# Substitutions in a minibinder against a carrier domain-containing protein

The target is a carrier domain-containing protein from Pseudomonadota.

Target sequence: MSSTAQPPIPASGDASEQSPIEKELAVLLVNALNLEVAPEDIVPTDPLYGEGLGLDSIDILEVALEVSRRYGFQLRSDDERNQQIFQSLRTLATHVAEHRVAT

Starting binder: SKNFIKRVLRFIYRLEKYGIKVVKKLADEIEEVLEEYDEDEKVEDVAKRIEELIEKAIKEMEELKDDSEDFKFALKMLKELLKWIYKRFLN

Here is the predicted structure of the unmutated complex.
Amino acid sequence: MSSTAQPPIPASGDASEQSPIEKELAVLLVNALNLEVAPEDIVPTDPLYGEGLGLDSIDILEVALEVSRRYGFQLRSDDERNQQIFQSLRTLATHVAEHRVAT
Amino acid sequence: SKNFIKRVLRFIYRLEKYGIKVVKKLADEIEEVLEEYDEDEKVEDVAKRIEELIEKAIKEMEELKDDSEDFKFALKMLKELLKWIYKRFLN
Repeated sequence: MSSTAQPPIPASGDASEQSPIEKELAVLLVNALNLEVAPEDIVPTDPLYGEGLGLDSIDILEVALEVSRRYGFQLRSDDERNQQIFQSLRTLATHVAEHRVAT
Repeated sequence: SKNFIKRVLRFIYRLEKYGIKVVKKLADEIEEVLEEYDEDEKVEDVAKRIEELIEKAIKEMEELKDDSEDFKFALKMLKELLKWIYKRFLN
């Protein structure tokens, strides 16, 4: 069955399933913040902070730095947009995907 | 504690990748704080030393008047780090 390996296919927006960009960002989060959760276990719609992954404001700043450098744009940490962008893995991934394909 | 200093260093190391000499100097200075850390010290005293180093770096960067986008972003992120330290330890 090794000949039936399938290429990665973007998820259709299922709340519990990570899309390809969400998988990339999950690995980034775990490595950047030294999280104890496996990247594939991050539920895309769970909150990043609070009772979700438990991130605090310096964690969010570190994510903003690493995402900005990794994807070649400046992810601002301004309060009003920050809360929407960093709410979950999915909202972060949506923002990153918008900047990657806005050509 | 040592964990606090290490978290600050991790942030500074990421910022250092923007190639700004002042940030490299700041990283070296905070590495020295970590190496000299004494478990008997109050965390507030260590935080104050780190806060002063970051403030010095911010002032040096502002005096350079560099308008590059990477420089302005790094400066803003240092100010956010400073606010975090202040709120958590020096408030």

All structures are computed, and the effect of each substitution is inferred from those predictions rather than measured.

## 1. R14F

Binder R14, on helix 1, forms a salt bridge with target E66, rests against A32 and hydrogen-bonds to its backbone. With R14F, predicted binding worsens sharply. The design cannot be placed reliably on the target, perhaps because phenylalanine supplies neither the charge nor the hydrogen bond.

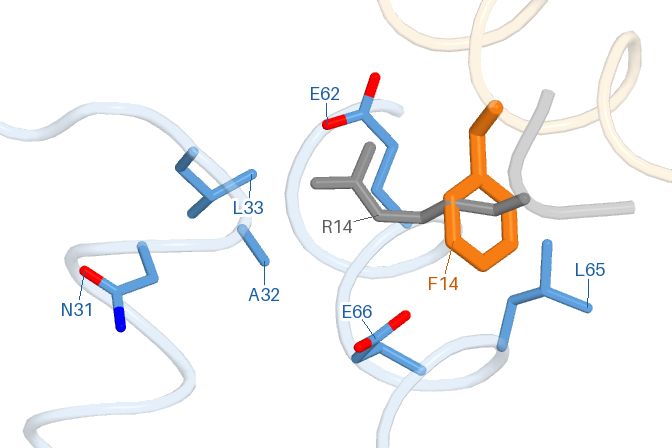
R14F near target A32, E62 and E66, with the old side chain gray, the new one orange and target residues blue. Each close-up shows one of several predicted models, with close polar atoms joined by dashes; the text counts only contacts that most of the models share.

## 2. L15F

Binder L15, on helix 1, lies against target L65. Taken on its own, L15F appears to disfavor modelled binding. F15 keeps no consistent target contact, which suggests that the rigid ring cannot fit where leucine does.

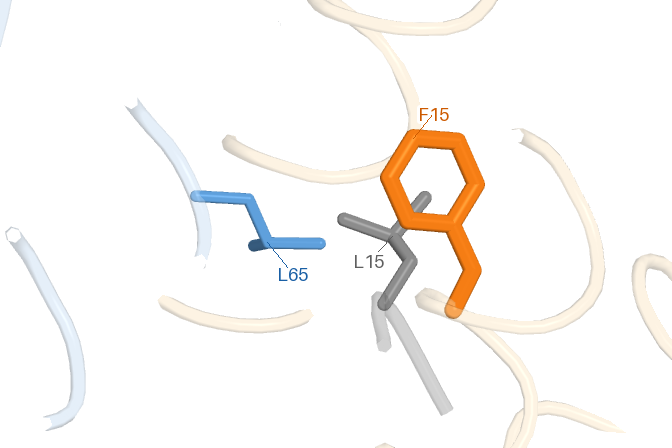
L15F beside target L65.

## 3. F73Y

On helix 4, binder F73 contacts target L65, S68 and Q74. It would seem that F73Y leaves predicted affinity lower. No dependable binding arrangement emerges; the added hydroxyl may be hard to accommodate.

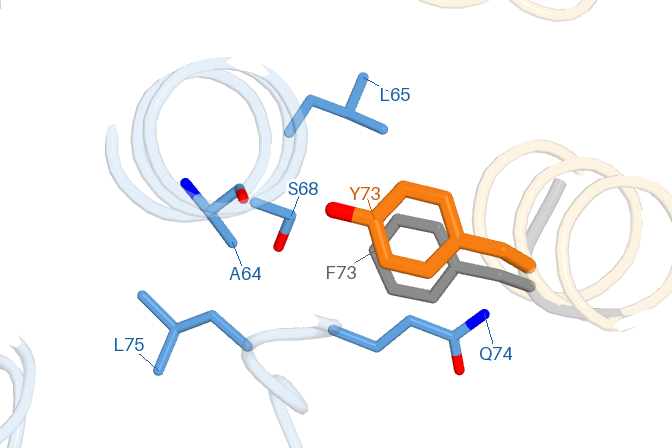
F73Y laid onto the parent's pose, near target L65, S68 and Q74.

## 4. K76R

Binder K76, on helix 4, forms a salt bridge with target D78. As I read the prediction, K76R is a non-event for binding. The arginine hydrogen-bonds to the backbone of target L75 instead, plausibly an even trade. The starting binder remains the parent.

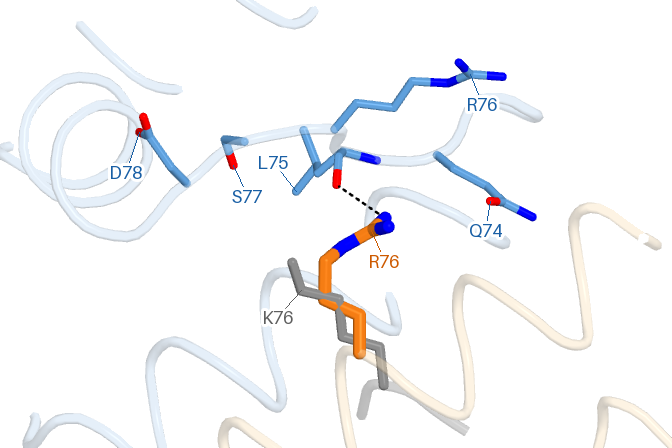
K76R near target L75, R76 and D78.

## 5. F11W

Binder F11, on helix 1, sits against target L61, E62 and L65. Predicted consequence of F11W: weakened binding. The design's placement is uncertain, possibly because the larger indole crowds this target helix.

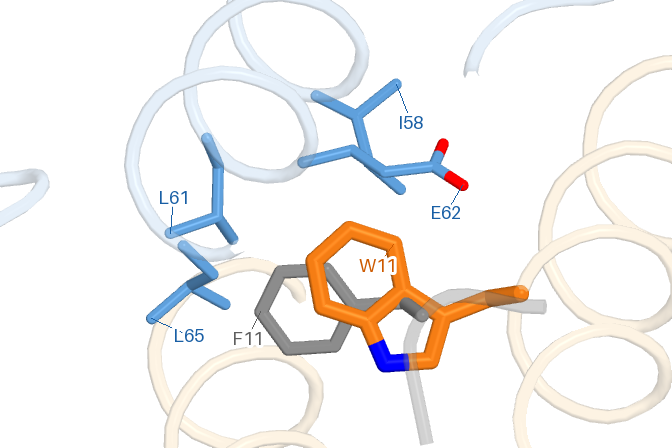
F11W near target L61, E62 and L65.

## 6. K17Q

Binder K17, on helix 1, lies alongside target R69. With K17Q, computed binding holds. Glutamine keeps that contact and adds a hydrogen bond to R69, which may be worth little in competition with water. The substitution is not kept.

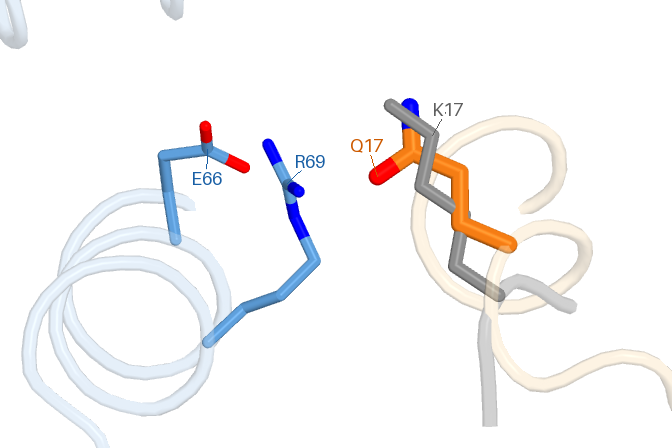
K17Q near target E66 and R69.

## 7. K76F

In the parent, K76 still pairs with target D78. Taken on its own, K76F appears to favor predicted binding. F76 lies against target R76 and D78, while binder D70 gains a hydrogen bond to target Q74 and binder F73 reaches target L75. Broader contact along this loop probably outweighs the lost salt bridge. This design becomes the parent.

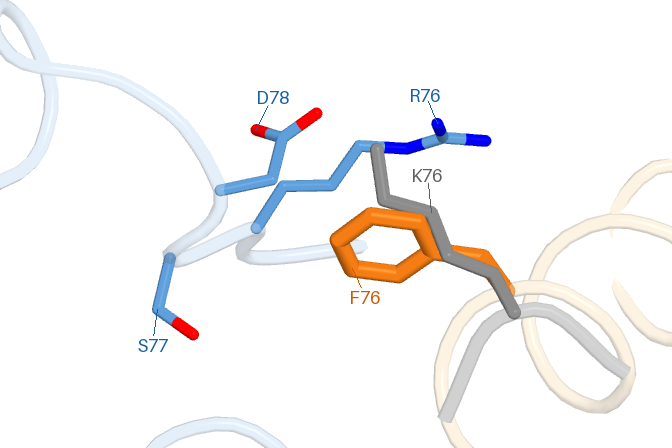
K76F near target R76, S77 and D78.

## 8. R14Y

In the new parent, R14 forms salt bridges with target E62 and E66, touches A32 and L65, and hydrogen-bonds to the A32 backbone. R14Y would seem to leave expected affinity lower. Tyrosine keeps the hydrogen bond and touches the same residues but forms no salt bridge. Binder F11 gains contact with target I58, and binder W84 loses target S57. As with R14F, the missing charge is the likely cost.

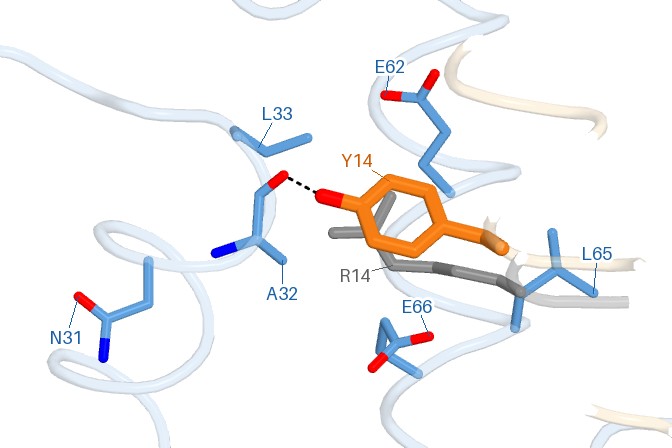
R14Y near target A32, E62, L65 and E66.

## 9. R14K

Lysine replaces the same binder arginine, which spans target A32, E62, L65 and E66. The way I see it, R14K is a gain for predicted binding. K14 retains the A32 interactions and the E62 salt bridge, though not the one to E66, and binder R10 gains contact with target L33. A slimmer cation may give its neighbor room to settle. The parent now carries R14K and K76F.

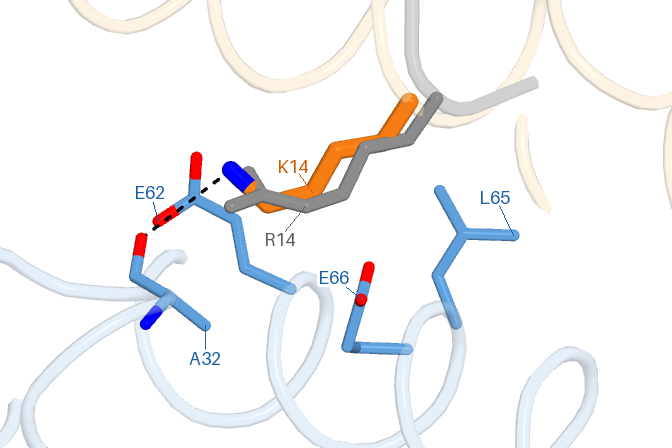
R14K near target A32, E62 and E66.

## 10. R88D

Binder R88, late in helix 4, has no stable target contact. Computed consequence of R88D: preserved binding. D88 only grazes target S57, so its charge probably matters little. The backbone of binder E69 gains a hydrogen bond to target Q74, while binder F73 loses target L75 and binder W84 loses a hydrogen bond to target S57. The parent stays.

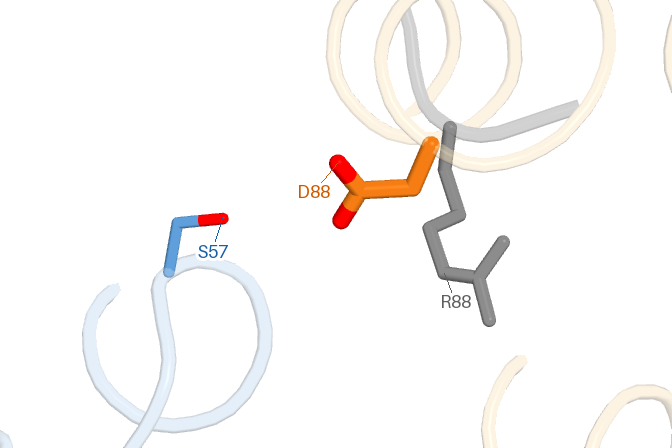
R88D beside target S57.

## 11. F4M

Binder F4, early in helix 1, makes no lasting contact with the target. With F4M, modelled binding holds. Methionine makes none either, suggesting that the position lies outside the interface. The parent is unchanged.

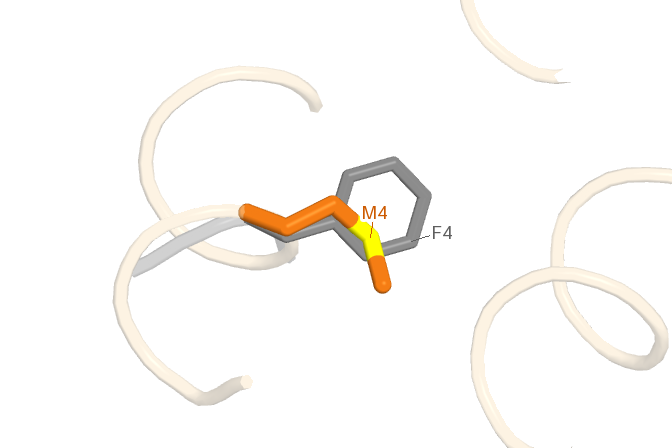
F4M, with no target residue close enough to draw.

## 12. E80Q

Binder E80, on helix 4, rests against target L61. By itself, E80Q appears to favor binding in the prediction. Q80 touches target L61 and D78, binder M77 reaches target R76 and S77, and binder K83 forms a salt bridge with target D79. Binder W84 loses its hydrogen bond to target S57. Removing a negative charge probably lets the acidic D78 and D79 approach. E80Q joins the parent.

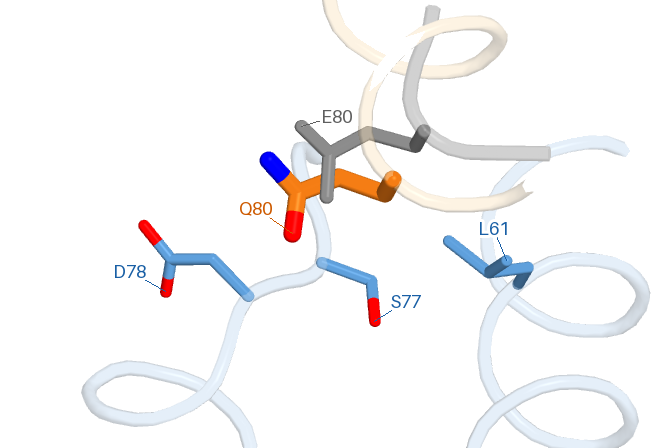
E80Q near target L61, S77 and D78.

## 13. E69P

Binder E69, early in helix 4, only brushes target Q74. It would seem that E69P leaves predicted affinity where it was. The contact stays marginal, and proline is often tolerated near the start of a helix, which may apply here. The parent keeps E69.

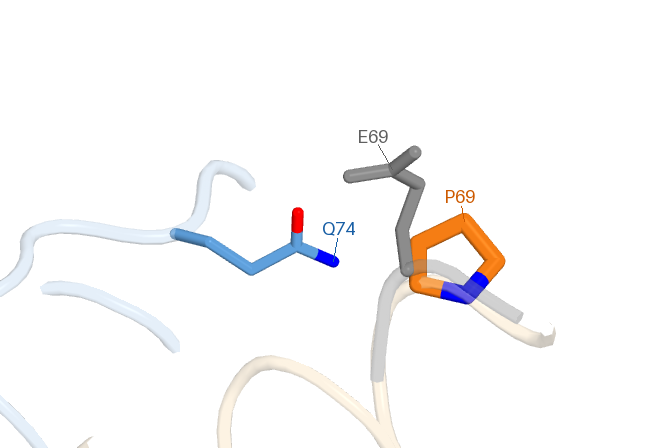
E69P beside target Q74.

## 14. F73H

Binder F73 now nestles among target L65, S68, Q74, L75 and R76. To my eye, F73H is a large loss for predicted binding. Histidine merely skims L65 and S68. Binder F76 loses target D78, and binder M77 loses target R76 and S77, although binder Y18 gains target L65 and binder W84 hydrogen-bonds to target S57. The smaller, more polar ring probably fails to anchor helix 4 against the loop.

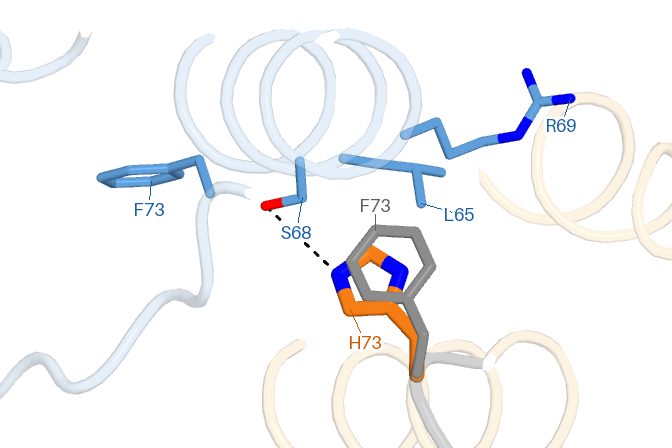
Binder F73H, with the old binder laid onto the new pose, near target L65, S68, R69 and the target's own F73.

## 15. W84I

Binder W84, on helix 4, leans on target I58. Expected consequence of W84I: preserved binding. I84 touches target S57, I58 and L61, and binder L81 gains contact with L61 as binder Q80 loses it. The packing seems redistributed without net benefit, and the parent keeps W84.

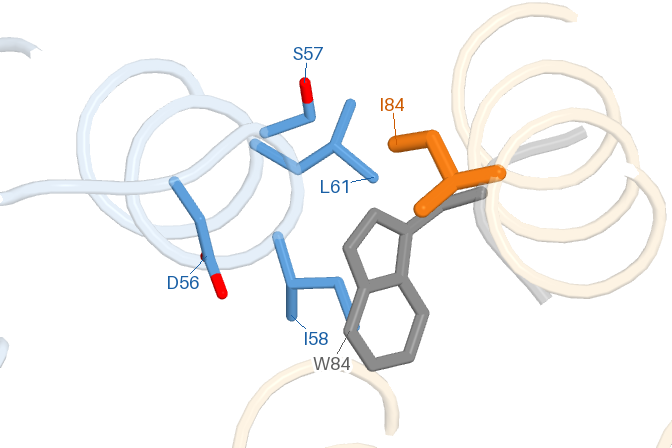
W84I near target S57, I58 and L61.

## 16. R10Y

Binder R10, on helix 1, touches target L33 and forms a salt bridge with E62. With R10Y, predicted binding worsens. Tyrosine scarcely reaches E62, and binder K14 also loses its salt bridge to that residue. The arginine likely helps hold this charged cluster together.

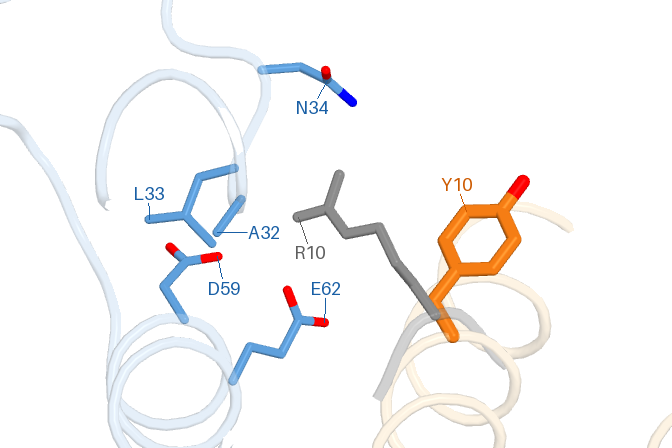
R10Y near target L33, D59 and E62.

## The final design and what the target wants

The best design carries R14K, K76F and E80Q, and is predicted to bind far better than the starting binder, with a confidently modelled interface.

Final sequence: SKNFIKRVLRFIYKLEKYGIKVVKKLADEIEEVLEEYDEDEKVEDVAKRIEELIEKAIKEMEELKDDSEDFKFALFMLKQLLKWIYKRFLN

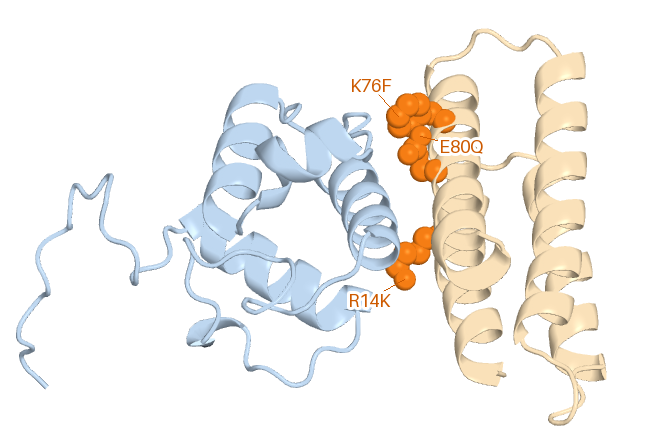
The final complex, with the target pale blue, the binder pale orange and the side chains changed by R14K, K76F and E80Q as orange spheres.

The predictions favor a closely fitted hydrophobic center, with binder F11, L15, F73 and M77 covering the target helix around L61 and L65. They disfavor the larger aromatics tried at 11 and 15, and more polar rings at 73, especially histidine.

On helix 1, they favor cations facing the target's acids: binder R10 and K14 both pair with target E62, and aromatic replacements at either position fare worse. Binder R7, which is never varied, pairs with target D59.

On helix 4, they favor uncharged side chains facing target R76 to D78, with phenylalanine over a cation at binder position 76 and glutamine over glutamate at 80. Binder L81 and W84 cover target I58, and isoleucine serves about as well at 84. Binder positions 4, 17, 69 and 88 tolerate the substitutions tried, with no predicted gain.